Engineer: The target is 2-phospho-L-lactate guanylyltransferase from Acidimicrobiia.

Target sequence: MQETPSAPGHAPSTTAVVVPLRSLRSGKLRLQSRLDEAARAALIADMANTVISAAHELPVFVVHDDEDVAPWAVERGAVPLRGTHPGLNRAVSEGVAHAGASGHTKAIVAHADLPHAQDLRPVADFDGITLVPDRLRDGTNVLCVPTDIAFPFSYGPGSFAVHLDLANETGCPVRVLEDPALAWDVDHPDDLITGQETRA

Starting binder: QEKLSEEFAKRLYEILKKAGLSEEEIREKVEKVEGKDPEKIFLTLARINVEVENSDLYNEEALDELIELIREGYKAYKRSLQ

Predicted starting complex, target first:
């Protein structure tokens, strides 16, 4: 047996989804100071579940650093991958490398804080690299890459500009996908209140 | 502007020293910022952040300061486009 029943290494899909979700109890959301711990955990889990569900039939790898995430992810049909390092960029790189080693040729990397996500599959409909920016074109909410190019993920302030520059350096075709539902991420409590329309 | 790159280089030096990089590693990274325009400063800081984040020396305080420095670099880059 090469992998456990929950591992997507036996899935026929060309594409896998990678969701970095370091912990259910702690996060880097600006919401932490406005909510108690239980409410923050519930919000984090709810948004992450929304993103996992948006993968539909695609296998999902959840890269984490918290033993509580693993059973949570399995319950939702995802494969937990324990990261070897606390850094986000390394966790994503490890998840994409694992997807490649499992036979997937594309990886959709999706942030866990996309409460309006409905369908990630169109992100992989381009033969190349697809970037989905946030509403301000500051960050990168979803990024689809070939698994065999070791893309140098560089999340952080202004990551959309950084990732676009890096993507162009690969020589792969590059697409920027404008998707209002995927562009909506939660950085502030007001984002939860004002995110009711995605395409009006 | 040469003065802007000197300010970023100086702050980067102190951050990397706090992160525990060797003097040689610090000098190698800082020189990539010196004398550069705002776009190059921003992109270089982002690449350095990934290198430091992925290192075995992981230092949360230094990384937080580096993230703030990148944010300032991004603001300077955006202003340069005006």
């Amino acid at each position: 047996m090469q992998e456990t029943p929950s591992a997507p290494g036996h899935a026929p899909s060309t594409t896998a989804v990678v969701v970095p979700l370091r912990s259910l109890r702690s996060g880097k959301l600006r919401l932490q100071s406005r909510l108690d711990e239980a409410a923050r955990a519930a919000l984090i889990a709810d948004m992450a579940n929304t993103v996992i569900s948006a993968a539909h039939e695609l296998p999902v790898f959840v890269v984490h650093d918290d033993e509580d995430v693993a059973p949570w992810a399995v319950e939702r049909g995802a494969v937990p991958l324990r990261g070897t390092h606390p850094g986000l960029n390394r966790a994503v790189s490890e998840g994409v490398a694992h997807a490649g080693a499992s036979g997937h040729t594309k990886a959709i990397v999706a942030h866990a804080d996309l409460p309006h996500a409905q369908d990630l599959r169109p992100v992989a409909d381009f033969d190349g690299i697809t970037l989905v920016p946030d509403r301000l074109r500051d960050g990168t909410n979803v990024l689809c890459v070939p698994t065999d190019i070791a893309f140098p993920f560089s999340y952080g302030p202004g990551s959309f500009a950084v990732h676009l520059d890096l993507a162009n350096e690969t020589g792969c075709p590059v697409r920027v996908l404008e998707d209002p539902a995927l562009a909506w991420d939660v950085d502030h409590p007001d984002d939860l209140i004002t995110g009711q329309e995605t395409r009006a | 502007q040469e003065k802007l790159s000197e300010e970023f280089a100086k702050r980067l030096y102190e951050i990397l020293k706090k992160a525990g990089l060797s003097e040689e590693e610090i000098r190698e990274k800082v020189e990539k910022v010196e004398g550069k325009d705002p776009e190059k400063i921003f992109l270089t800081l982002a690449r350095i952040n990934v290198e430091v984040e992925n290192s075995d020396l992981y230092n949360e305080e230094a990384l937080d300061e580096l993230i703030e420095l990148i944010r300032e670099g991004y603001k300077a880059y955006k202003r340069s486009l005006q």

Analyst: All structures and binding outcomes here are computed, not measured.

Engineer: How does the binder fare with N49L/Y58A?

Analyst: It ranks far lower than the start, with no reliable placement on the target. N49 in helix 3 grazes the target's N89, and the loop residue Y58 rests on the target's P86. Alanine gives up that ring and leucine removes a polar group, so either could be responsible.

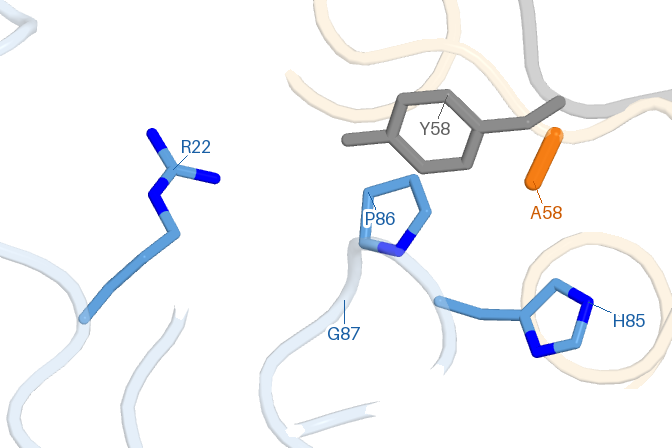
Y58A near the target's H85 and P86, with the old side chain gray, the new one orange and target residues blue. Here and below, any dashes link polar atoms that lie close in one sampled model; the text counts only contacts that most of the models share.

Engineer: What about V50I, in helix 3?

Analyst: That ranks far lower than the start, which remains the running best. Valine sits against the target's S154, while the mutant's position is uncertain. There may be no room for an extra carbon.

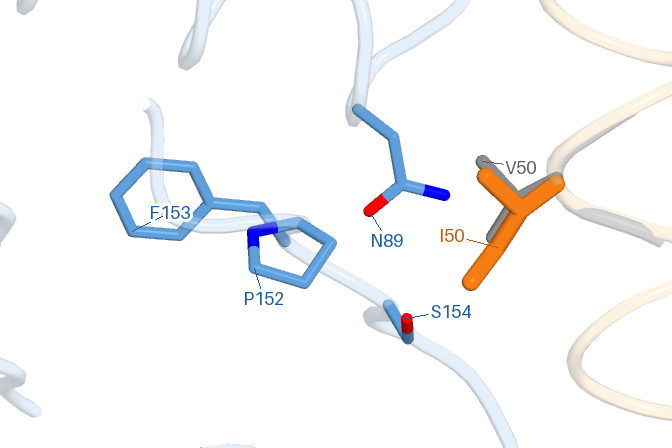
V50I overlaid on the earlier pose, near the target's F153 and S154.

Engineer: And E53Q/Y74K?

Analyst: The pair ranks far lower, and its docking is unresolved. E53 in helix 3 hydrogen-bonds to the target's H85, L88 and N89, and Y74 in helix 4 lies against the target's D138 and G158. Losing either the carboxylate or the aromatic ring could matter.

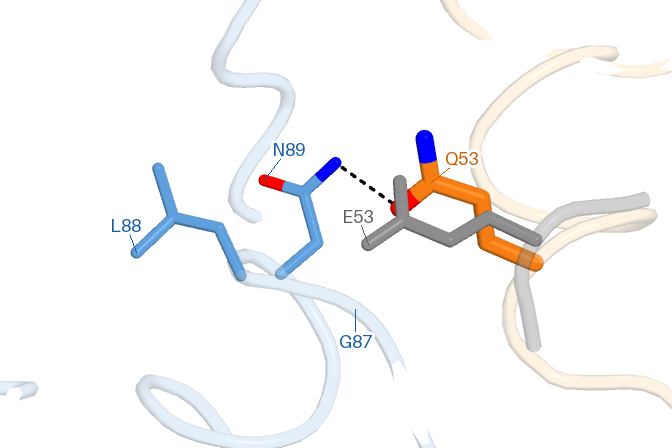
E53Q beside the target's G87, L88 and N89.

Engineer: What does F42Y do?

Analyst: It ranks far lower. F42 in helix 3 covers the target's G158 and V162, but with tyrosine no dependable complex emerges. The added hydroxyl is plausibly too bulky or too polar for this patch.

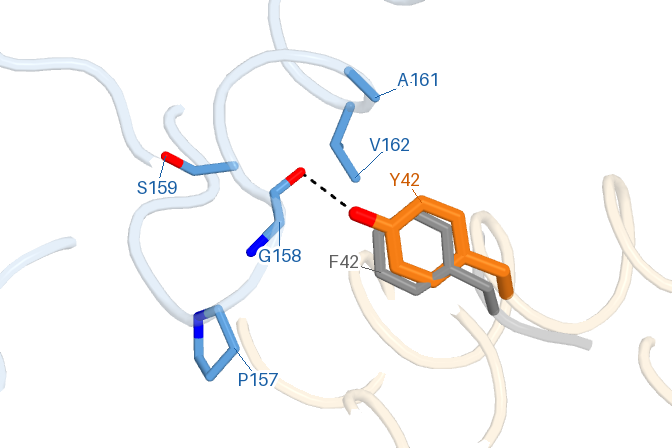
F42Y near the target's G158 and V162.

Engineer: Suppose the substitution is N49V.

Analyst: The mutant ranks far lower and cannot be placed reliably. Asparagine only brushes the target's N89, which hardly explains so large a drop. Its polarity or shape may matter.

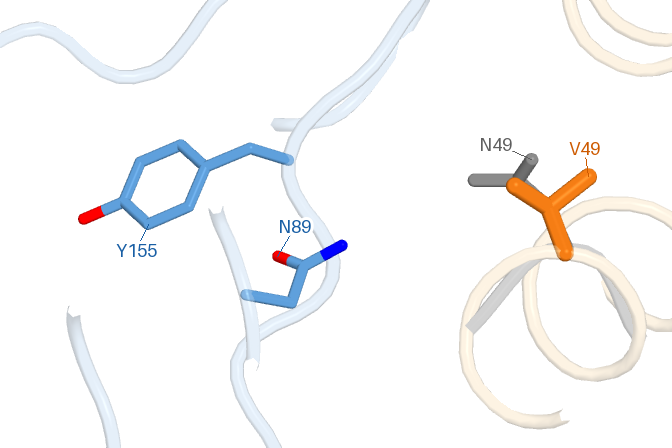
N49V overlaid on the earlier pose, near the target's N89 and Y155.

Engineer: How about K78E, in helix 4?

Analyst: Far lower in rank, with an uncertain binding mode. K78 has no persistent target contact in the running best, but the target's D138 is nearby and might repel a glutamate.

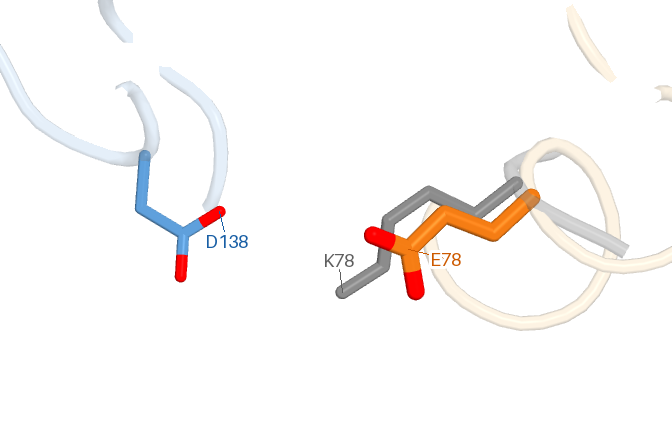
K78E overlaid on the earlier pose, near the target's D138.

Engineer: What comes of F42M/R47Q?

Analyst: Together they rank far lower, leaving the docking in doubt. Methionine replaces the flat ring over the target's G158 and V162. Neutral glutamine cannot make the salt bridges that R47, in helix 3, forms with the target's D165 and E169. The two effects cannot be separated.

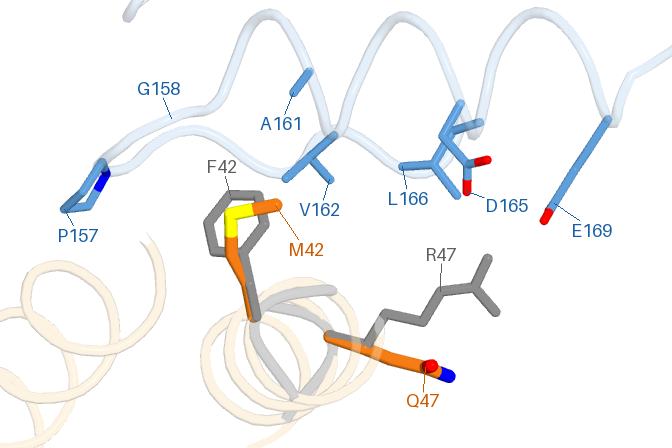
F42M/R47Q overlaid on the earlier pose, near the target's V162, D165 and E169.

Engineer: And A46K, in helix 3?

Analyst: It ranks far lower. Alanine's methyl group fits against the target's V162, whereas the lysine mutant has no trustworthy placement. A long, charged side chain probably crowds this nonpolar spot.

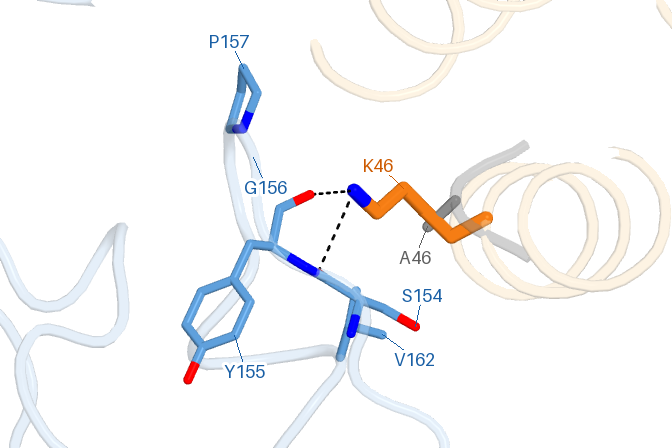
A46K near the target's S154, P157 and V162.

Engineer: Where does L43Y/R47N land?

Analyst: It ranks far below the running best, with no clear docking. L43 in helix 3 leans on the target's V162 and D165, where tyrosine may be too large. Asparagine also removes the positive charge facing the target's D165 and E169. Either could account for the drop.

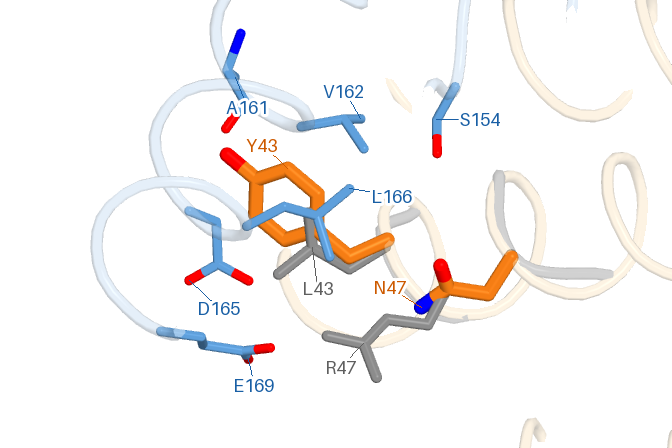
L43Y/R47N overlaid on the earlier pose, near the target's V162, D165 and E169.

Engineer: What about N49F/Y58N?

Analyst: This mutant ranks far lower, and its position is unsettled. It trades a small amide for a bulky ring near the target's N89 and removes the ring on the target's P86. Like the earlier nonpolar replacements of N49, it hints at a preference for asparagine, though Y58 changes too.

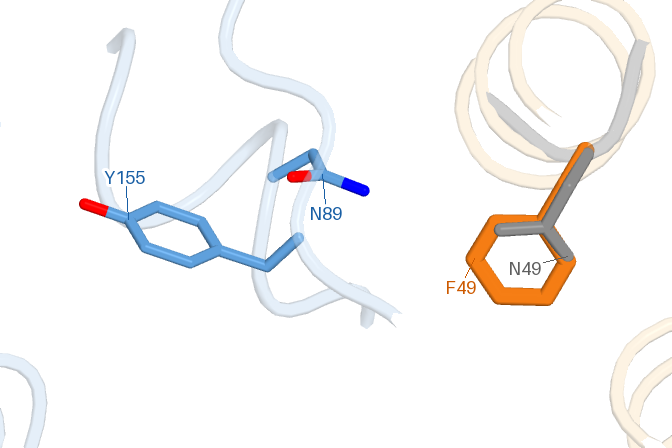
N49F overlaid on the earlier pose, near the target's N89 and Y155.

Engineer: How does T44N do, in helix 3?

Analyst: It ranks higher and becomes the running best, so N44 carries forward. Neither threonine nor asparagine keeps a contact with the target, so the contacts leave the gain unexplained.

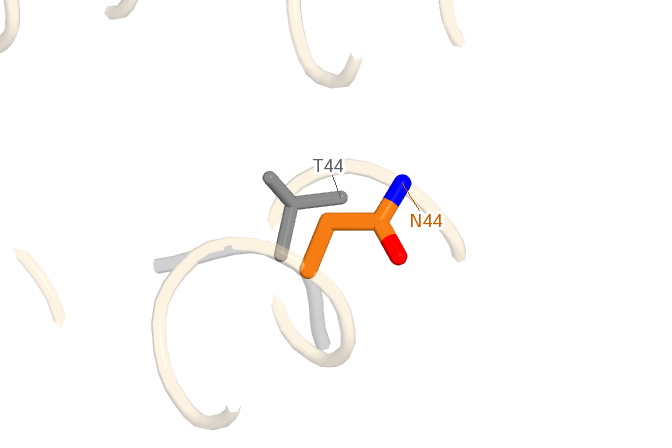
T44N, with no target residue close enough to be drawn.

Engineer: And F42Y/A46L on that background?

Analyst: They rank far lower than the running best, and no credible complex is predicted. Both enlarge side chains that meet the target's V162, so crowding is plausible. F42Y alone was already costly, which leaves leucine's own effect unknown.

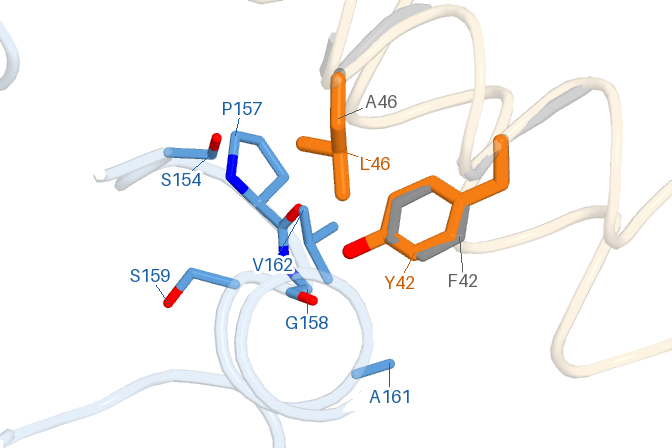
F42Y/A46L overlaid on the earlier pose, near the target's G158 and V162.

Engineer: What happens with D56G/I67Y?

Analyst: The mutant ranks far higher, and both substitutions join N44 in the running best. In helix 4, Y67 lies against the target's P157 as isoleucine did, and aromatic rings often stack well on proline. Loop position 56 has no lasting target contact before or after, though glycine may ease the turn. Neither substitution can take sole credit.

The binder's E53 also shifts. It gains a hydrogen bond from its own backbone to the target's R90, while losing contact with the target's G87 and its bonds to the backbone of L88 and N89.

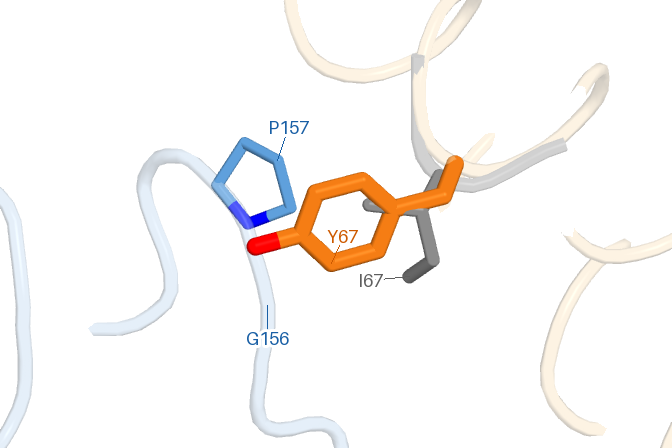
I67Y beside the target's G156 and P157.

Engineer: How does Y58F/Y74K compare?

Analyst: It ranks far lower. F58 still rests on the target's P86. K74 forms a salt bridge with the target's D138, but gives up tyrosine's hydrogen bond to D138 and its packing on D138 and G158. Other contacts rearrange, with the binder's F42 leaving the target's V162. A charge pair may be a poor substitute for the ring, although the missing hydroxyl at 58 could contribute.

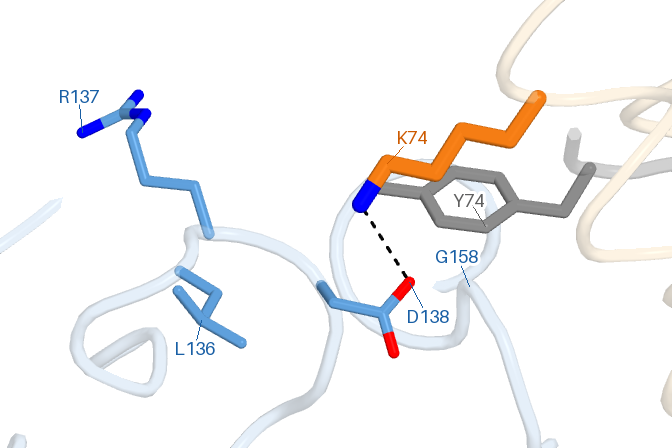
Y74K near the target's R137, D138 and G158.

Engineer: And E53W/Y67L?

Analyst: These rank far lower, and the binder's placement becomes unreliable. Tryptophan puts a large ring where glutamate hydrogen-bonds to the target's N89, while leucine removes the aromatic face on the target's P157. Either change could disrupt the fit.

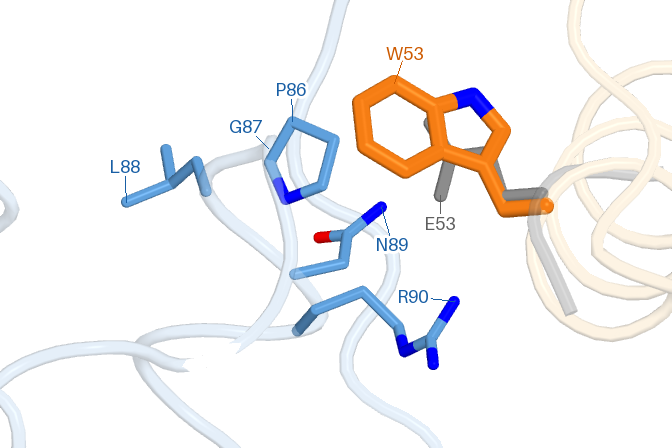
E53W overlaid on the earlier pose, near the target's N89 and R90.

Engineer: What about L43M/Y67Q?

Analyst: That ranks lower. M43 keeps the contact with the target's V162 but exchanges D165 for A161. Q67 only skims the target's G156 and P157, and the binder's R71 comes near the target's R30, a like charge. Poorer coverage of the proline may contribute, but it is not tested alone.

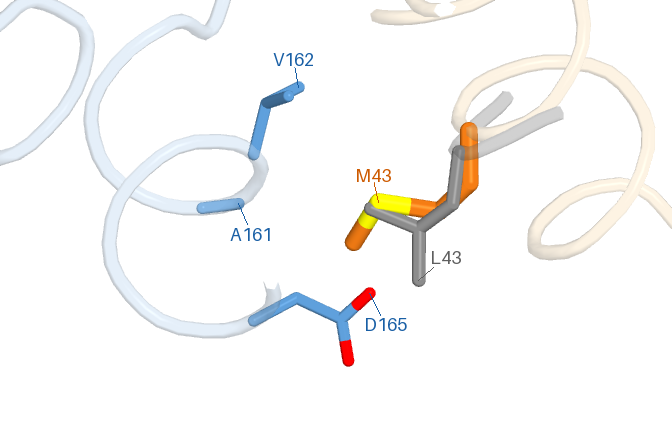
L43M near the target's A161, V162 and D165.

Engineer: And R47K/L63Q?

Analyst: It ranks about level, so the running best stays. K47 preserves the salt bridges with the target's D165 and E169 and also touches L166, suggesting that either positive side chain serves. Position 63 in helix 4 has no stable target contact with either residue. The binder's Y74 additionally reaches the target's P157, without evident benefit.

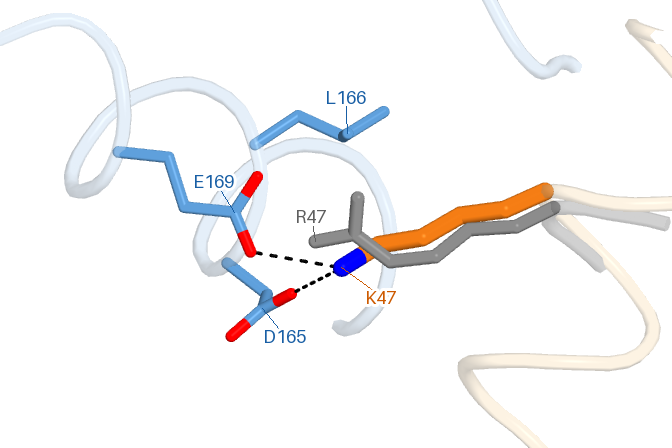
R47K near the target's D165, L166 and E169.

Engineer: Which design is best overall?

Analyst: The one carrying T44N/D56G/I67Y, which ranks far higher than the start and has a confidently predicted interface.

Final binder: QEKLSEEFAKRLYEILKKAGLSEEEIREKVEKVEGKDPEKIFLNLARINVEVENSGLYNEEALDELYELIREGYKAYKRSLQ

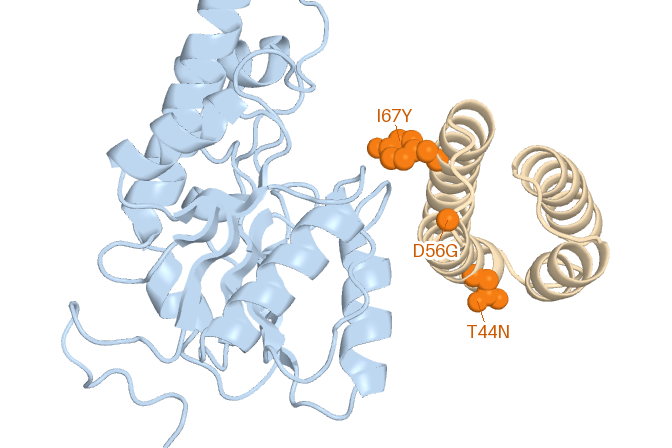
The final complex, with the target pale blue, the binder pale orange and side chains that differ from the start as orange spheres.

Engineer: What does this target want from a binder?

Analyst: The predictions favor close packing around the target's P157, G158 and V162, with polar partners alongside. In the binder's helix 3, that means phenylalanine at 42, leucine at 43 and a small residue at 46 against V162, plus valine at 50 against S154. Arginine or lysine at 47 pairs with the target's D165 and E169, and glutamate at 53 hydrogen-bonds to the target's N89 and R90.

The binder's Y58 covers the target's P86, while its Y67, I70 and R71 gather on P157. Its Y74 and K78 meet the target's D138, through a hydrogen bond and a salt bridge in the final model. N44 and G56 are worth keeping despite lacking steady contacts, though G56, like several of these preferences, is supported only by paired substitutions.

The predictions most clearly disfavor tyrosine at 42, lysine at 46, valine at 49, isoleucine at 50 and glutamate at 78, each of which ranks far lower on its own in the starting design.